The site on ORF079 posed a problem of mixed chemistry. Its helices and loops place aromatic rings, which favor burial, beside charged groups, which are costly to take out of water without a partner. The binder was a nanobody of 113 residues, numbered here sequentially along the chain rather than by an antibody scheme. All structures and effects on binding were computed by a predictive model, and none was measured.

Target sequence: MPEDFKEFSVKVWRTNSNMTQQDVADKLGVTKQSVIRWEKDSTELKGLQLYALAKLFNTEVDYIKAKKI

Starting nanobody: DVQLVESGGGLVQPGGSLRLSCAASESISSISPMAWYRQGPGEQRELVAVIYKGNLTSYADSVKGRFTISRDNAKNMVYLLMSNLRPEDTAVYYCNRGRNAPWGQGTQVTVSS

Modelled complex:
């Protein structure tokens, strides 16, 4: 992770992309509740869903708040 | 590595505006982040503005509301539009992608009456 650069929540990335929570859920094939949960608690976001979000938002996993290993 | 060249600096009066340019040697659409830094006389280099993929941005508190970072992927350019300039904005401004990328020569901005 580069020093001085930020991670942004799913909510920030989603709103920056002009998407609703339902739009994100539809694109990823998950429930809206999953998107709401990730926006409330970034530790719930990990694994393949994190990489799908990075692709959806045209960014890298490094800049999304999530549980990273 | 992408080569980045800064330009557009100059002497400007307080309250004035200036647009800095950062020319990239290759496509910047796949590069994130791209950032502007500055270093004033006798000071440490500080982060000023960052633009991420998806055009999400962040700013140092000292420049919020006055500076705007943007990019033009077609021209491989990153810009810093500076408005309402103050003497404390006087510095050499650098464009960089981070990750220990080498620093360019920068472009001098001097805000003075």
């Amino acid at each position: 992770m580069p020093e001085d650069f930020k991670e942004f929540s799913v909510k920030v990335w989603r709103t920056n992309s002009n998407m609703t929570q339902q739009d994100v859920a539809d694109k990823l094939g998950v429930t809206k509740q999953s998107v709401i949960r990730w926006e409330k608690d970034s530790t719930e976001l990990k694994g393949l869903q994190l990489y799908a979000l990075a692709k959806l938002f045209n960014t890298e996993v490094d800049y999304i708040k999530a549980k990273k290993i | 590595d992408v080569q980045l060249v800064e330009s557009g600096g100059g002497l400007v009066q307080p309250g004035g505006s200036l647009r800095l340019s950062c020319a990239a040697s290759e496509s910047i659409s796949s590069i994130s982040p791209m950032a502007w830094y500055r270093q004033g006389p006798g000071e440490q280099r500080e982060l000023v503005a960052v633009i991420y993929k998806g055009n999400l941005t962040s700013y140092a508190d000292s420049v919020k509301g006055r500076f705007t970072i943007s990019r033009d992927n077609a021209k491989n350019m990153v810009y810093l539009l500076m408005s309402n300039l103050r003497p404390e904005d006087t510095a050499v401004y650098y464009c960089n992608r981070g990750r220990n990328a080498p620093w360019g020569q920068g472009t001098q901005v001097t805000v003075s009456s």

At the outset, the binder's Pro33, Leu47, Val50 and Tyr52 surrounded target Phe5, while its Lys53 and Arg99 formed salt bridges with target Glu60. Each variant was compared with its parent, the leading design at that point.

## Variant 1: positions 56 and 98

Leu56 to Ile with Gly98 to Phe sharply lowered predicted affinity. In the parent, Leu56 of CDR2 lay against target Phe8, Val12, Trp13 and Asn16, while Gly98 of CDR3 had no consistent partner. The variant could not be placed reliably. Either the altered branching or the added ring may have spoiled the fit.

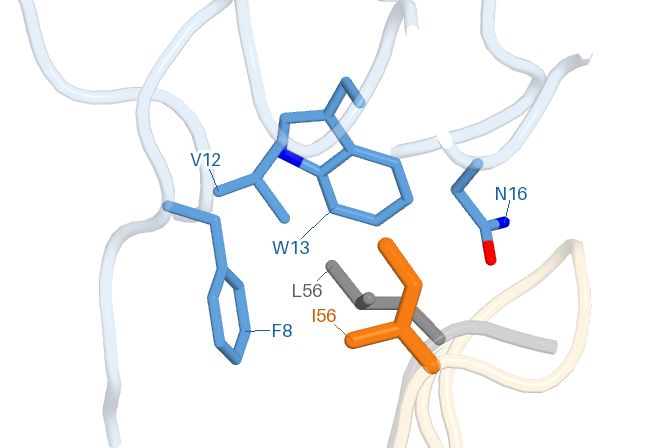
Leu56 to Ile near target Phe8, Val12, Trp13 and Asn16, with the old side chain gray, the new one orange and target residues blue. Dashes in these pictures mark polar contacts in a single prediction; a bond that most other predictions lack is treated as absent in the text.

## Variant 2: position 98

Gly98 to Ala left predicted affinity essentially unchanged. The new methyl group reached target Phe5, so there was room for a small side chain, but the contact brought no evident benefit. Glycine was retained.

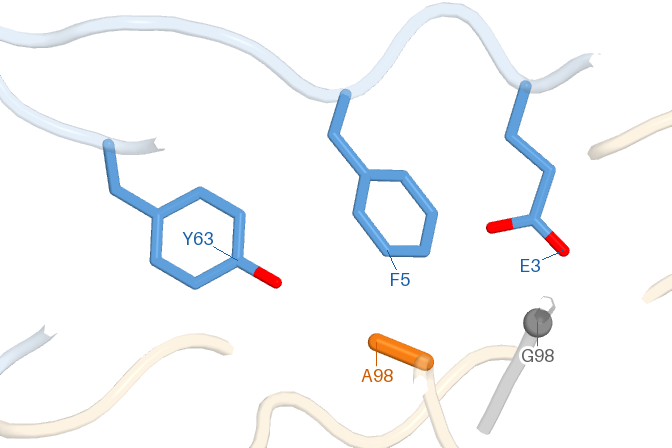
Gly98 to Ala near target Glu3, Phe5 and Tyr63.

## Variant 3: positions 35 and 53

With Ala35 to Trp and Lys53 to Trp, the design came out behind in the prediction. Ala35 of CDR1 had grazed target Phe5, and Lys53 of CDR2 had run along target Asn58 and Thr59 to pair with Glu60. No dependable binding geometry emerged, possibly because of crowding by either indole or the lost charge.

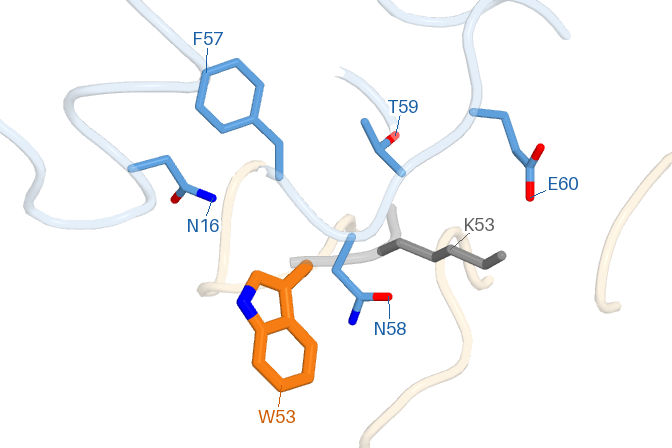
Lys53 to Trp near target Asn58, Thr59 and Glu60.

## Variant 4: positions 58 and 99

Ser58 to Asp with Arg99 to Tyr increased predicted affinity. In CDR2, serine had merely rested against target Lys6, whereas aspartate formed a salt bridge with it and also met Phe8. In CDR3, tyrosine exchanged arginine's salt bridges to target Glu60 and Asp62 for contact with Pro2 and a hydrogen bond to Tyr63.

The binder's framework Tyr37 also gained a hydrogen bond to target Asp4, and Lys53 a backbone one to target Thr59, although Leu47 left target Phe5. Both edits were carried forward, their contributions unresolved.

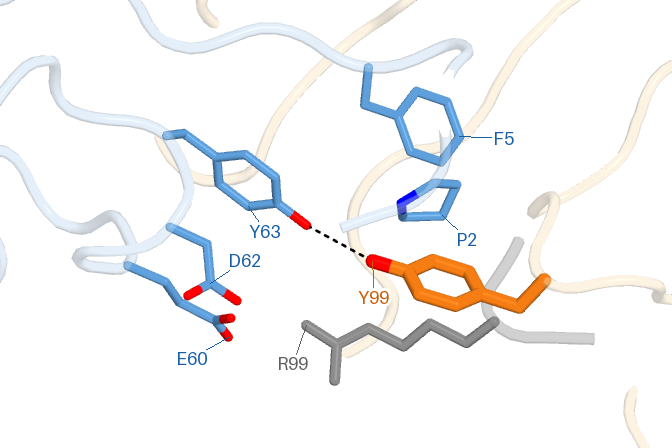
Arg99 to Tyr near target Pro2, Glu60, Asp62 and Tyr63.

## Variant 5: position 54

Gly54 to Phe was predicted to destabilize the complex severely. The backbone of this CDR2 glycine had hydrogen-bonded to target Asn16 and to the backbone of target Asn58. So close an approach probably left no space for a ring, and the model found no convincing arrangement.

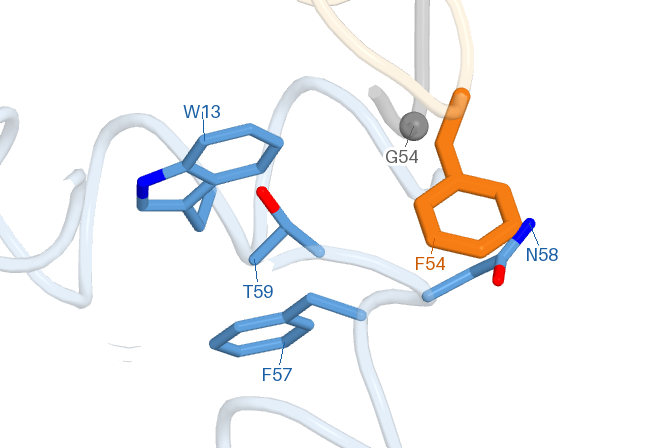
Gly54 to Phe, laid onto the parent's pose, near target Trp13, Phe57, Asn58 and Thr59.

## Variant 6: positions 33 and 99

The modelled interface deteriorated greatly with Pro33 to Tyr and Tyr99 to Leu. Pro33 of CDR1 had nestled against target Phe5 and Tyr63, and Tyr99 had hydrogen-bonded to the latter, which leucine cannot do. The variant's placement was uncertain, and either the loss of compact proline or the missing hydroxyl could have contributed.

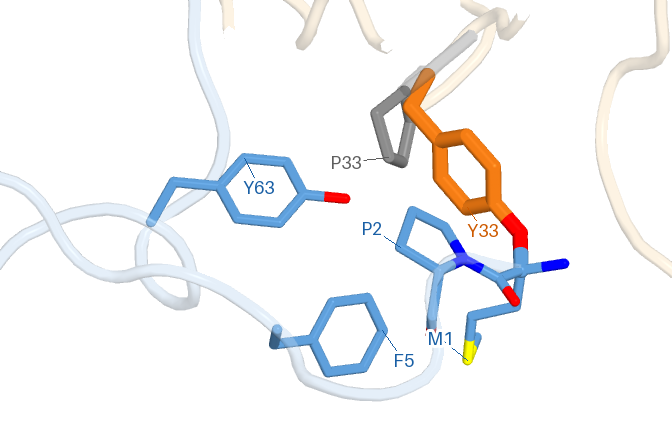
Pro33 to Tyr near target Pro2, Phe5 and Tyr63.

## Variant 7: position 97

Arg97 to Lys made no appreciable difference to predicted affinity. Both long, cationic side chains only brushed target Phe5 from CDR3, consistent with a conservative exchange at the margin of the site. The parent kept arginine.

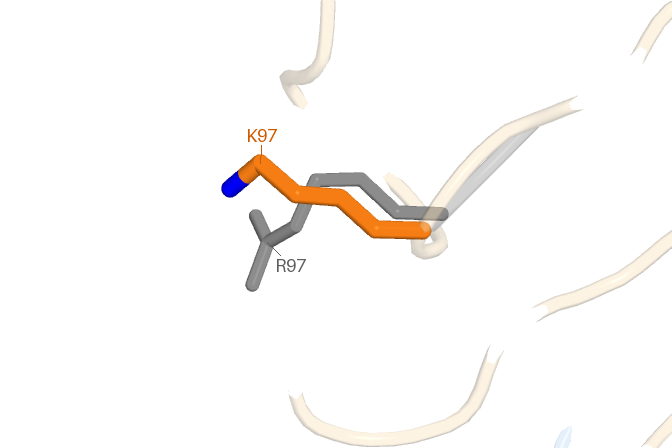
Close-up of Arg97 to Lys.

## Variant 8: position 32

Ser32 to Tyr came out ahead in the prediction and was adopted. This CDR1 residue made only glancing contact with target Tyr63 both before and after, so the contacts did not account for the gain.

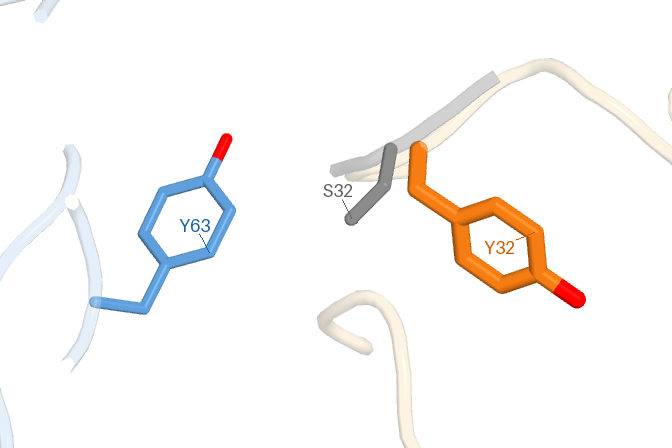
Ser32 to Tyr near target Tyr63.

## Variant 9: positions 55 and 58

Predicted affinity was much lower after Asn55 to Arg and Asp58 to Ser. Arginine lost the faint contact that Asn55 of CDR2 had with target Asn16. Serine stayed beside target Lys6 but gave up the salt bridge and the Phe8 contact, and the binder's Tyr37 disengaged from target Asp4. These losses plausibly mattered, but the two edits could not be separated.

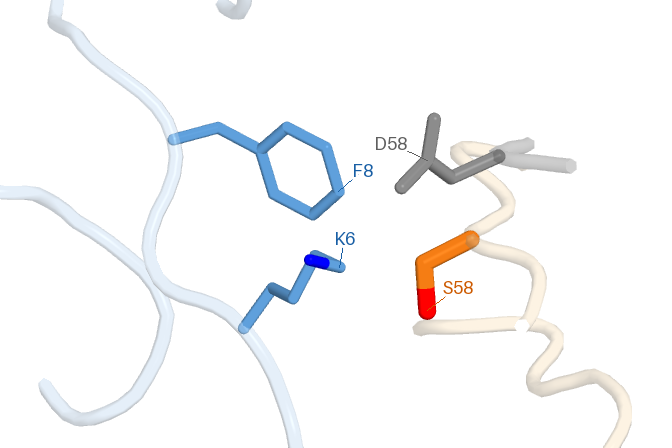
Asp58 to Ser near target Lys6 and Phe8.

## Variant 10: position 55

Asn55 to Asp alone greatly decreased predicted affinity. Aspartate, similar in shape but charged, skimmed target Asn16 just as asparagine had. The binder's Pro33 lost contact with target Tyr63, hinting at a wider shift, but the local contacts offered no explanation.

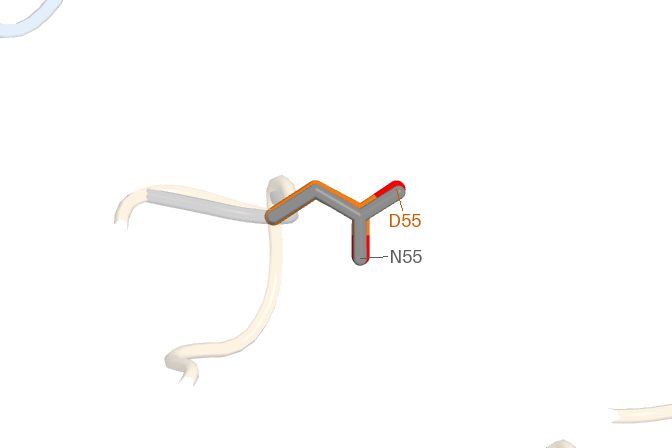
Close-up of Asn55 to Asp.

## Variant 11: positions 98 and 99

Gly98 to Asn with Tyr99 to Arg was predicted to stabilize the complex. Asparagine lay against target Pro2 and Phe5, covering residues that Tyr99 had contacted. Arginine gave up the hydrogen bond to target Tyr63 and formed salt bridges with target Glu3 and Asp4, different partners from those it had originally. The pair may have divided the work between surface contact and charge pairing, and both edits entered the parent.

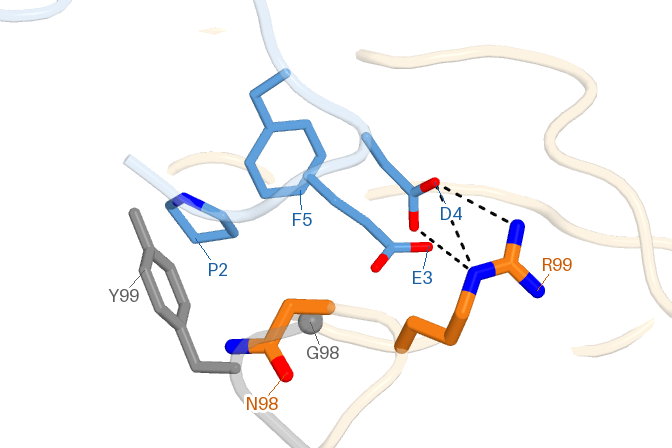
Tyr99 to Arg and Gly98 to Asn near target Pro2, Glu3, Asp4 and Phe5, with the old binder laid onto the new pose.

## Variant 12: position 97

Arg97 to Ile lowered predicted affinity. The marginal contact with target Phe5 disappeared, while the binder's Lys53 gained one with target Asn58. Since lysine had been tolerated, length or positive charge may have been useful near this acidic surface.

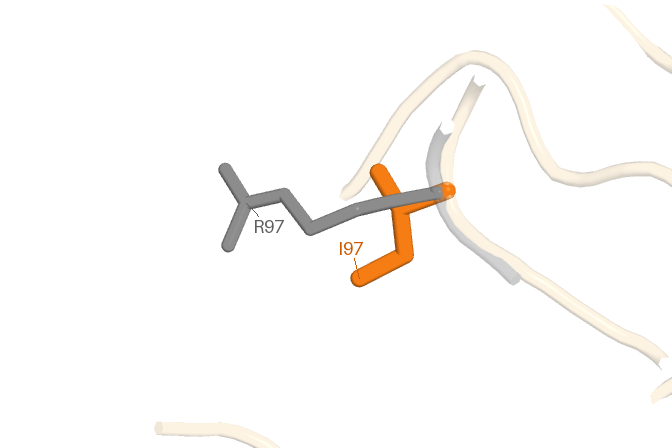
Close-up of Arg97 to Ile.

## Variant 13: positions 32 and 35

Tyr32 to Phe together with Ala35 to Gly fell behind the parent in the prediction. Phenylalanine retained the light contact with target Tyr63, whereas glycine no longer reached target Phe5. Removing the methyl may have left a gap or loosened the backbone, although the missing hydroxyl could also have mattered.

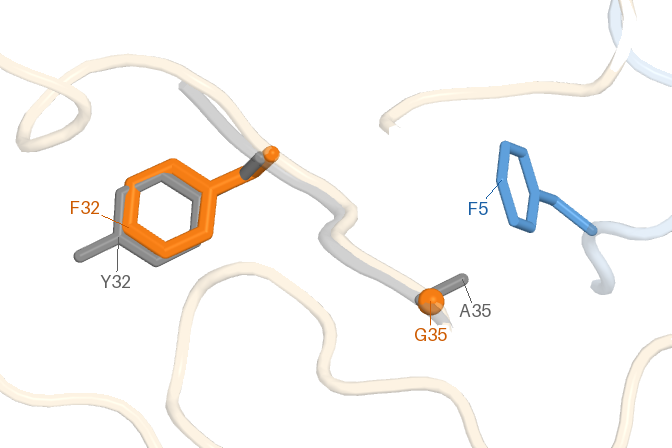
Tyr32 to Phe and Ala35 to Gly, shown with target Phe5.

## Variant 14: position 55

With Asn55 to Val, the modelled interface deteriorated sharply. Valine still grazed target Asn16, and the binder's Lys53 picked up target Asn58, neither of which explained the decline. Every replacement of Asn55 had fared poorly, suggesting that it helped shape the loop beside Gly54.

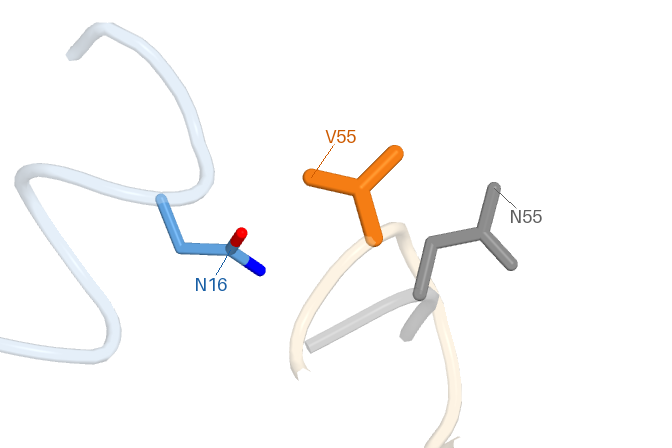
Asn55 to Val near target Asn16.

## Variant 15: positions 52 and 56

Tyr52 to Arg with Leu56 to His caused a large fall in predicted affinity. Tyr52 of CDR2 had contacted target Phe5, Phe8 and Tyr63 while hydrogen-bonding to the backbone of Lys6, and Leu56 had covered target Phe8 and Trp13. More polar replacements probably suited this aromatic surface poorly, and no trustworthy pose was obtained.

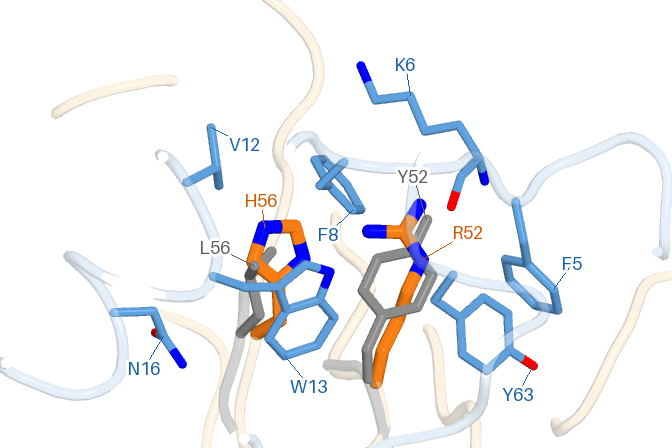
Tyr52 to Arg and Leu56 to His, laid onto the parent's pose, near target Phe5, Phe8, Trp13 and Tyr63.

## Variant 16: positions 32, 53 and 58

Predicted affinity was higher with Tyr32 to Ser, Lys53 to Gly and Asp58 to Val. Glycine surrendered the salt bridge to target Glu60 and the backbone hydrogen bond to Thr59, but the restored serine now hydrogen-bonded to Glu60. The binder's Ile31 also settled against target Asn58, Thr59 and Glu60, perhaps using space vacated by lysine.

Valine lost the salt bridge to target Lys6 but offered a nonpolar surface to Phe8. All three edits were kept, with none individually credited.

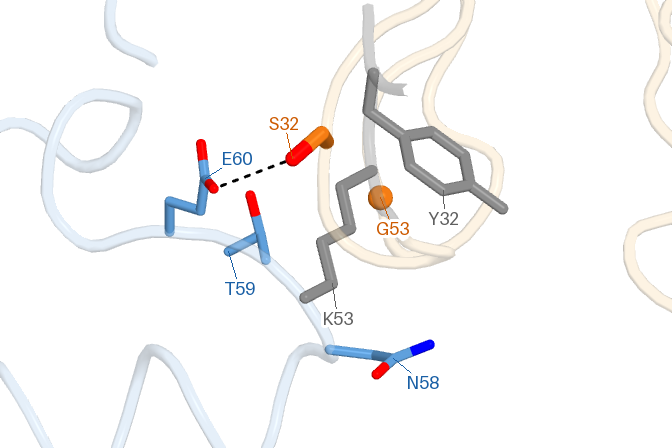
Lys53 to Gly and Tyr32 to Ser near target Asn58, Thr59 and Glu60.

## Variant 17: positions 58, 98 and 100

Val58 to Ser, Asn98 to Asp and Asn100 to Ser were together predicted to destabilize the complex strongly. Ser58 scarcely reached target Phe8. Asp98 kept target Phe5 but lost Pro2 and brought a negative charge close to target Asp4, probably causing repulsion. Position 100 in CDR3 had no lasting partner in either form, and the binder's Ser32 lost its hydrogen bond to target Glu60.

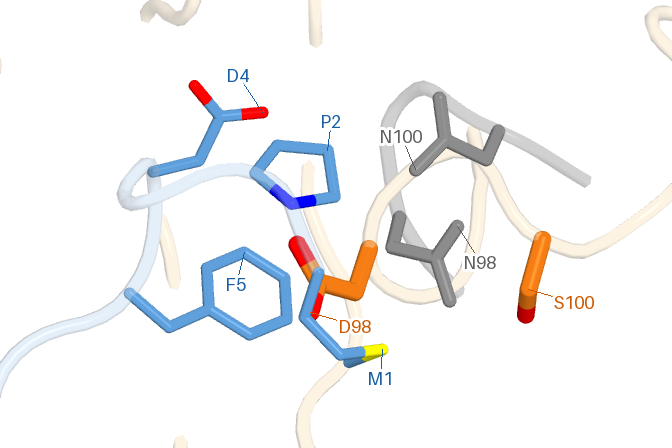
Asn98 to Asp and Asn100 to Ser, shown with target Pro2, Asp4 and Phe5.

## Variant 18: positions 30, 31 and 52

Ser30 to Thr, Ile31 to Lys and Tyr52 to Gln came out far behind in the prediction. In CDR1, Ser30 had only skirted target Asn58, whereas Ile31 had lain along target residues 58 to 60. Glutamine removed the ring that had met three target aromatics. The model could not settle on a complex, and either of the latter two edits was a plausible cause.

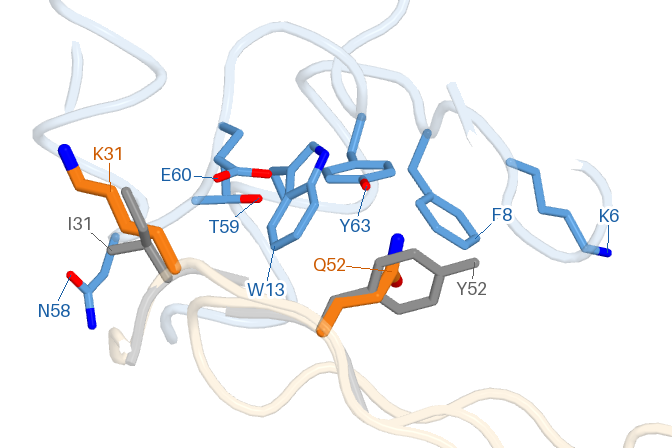
Tyr52 to Gln and Ile31 to Lys, laid onto the parent's pose, near target Phe8, Asn58, Thr59, Glu60 and Tyr63.

## What the predictions favored

Variant 16 was the best design overall, with a confidently modelled interface and far higher predicted affinity than the start. Its net edits were Lys53 to Gly, Ser58 to Val and Gly98 to Asn.

Final nanobody: DVQLVESGGGLVQPGGSLRLSCAASESISSISPMAWYRQGPGEQRELVAVIYGGNLTVYADSVKGRFTISRDNAKNMVYLLMSNLRPEDTAVYYCNRNRNAPWGQGTQVTVSS

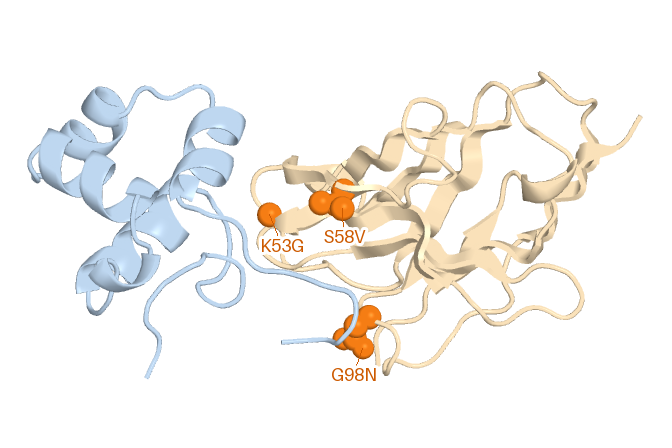
The final complex, with the target pale blue, the binder pale orange and side chains that differ from the start as orange spheres.

The predictions favored covering target Phe5, Phe8, Trp13 and Tyr63 with the binder's aromatic Tyr52 and compact nonpolar Pro33, Ala35, Val50, Leu56 and Val58. Around this core, they favored the binder's Tyr37 and cationic Arg99 at target Asp4, neutral Asn98 at target Pro2, and Ile31 and a hydrogen-bonding Ser32 at target Glu60, with glycine at binder position 53. Much of this support came from combined edits.

Single edits argued most directly for keeping the binder's Gly54, Asn55 and a long cationic residue at 97. Less certainly, the predictions disfavored bulky rings at binder positions 33, 35 and 53, more polar replacements for Tyr52 and Leu56, and negative charge beside target Asp4.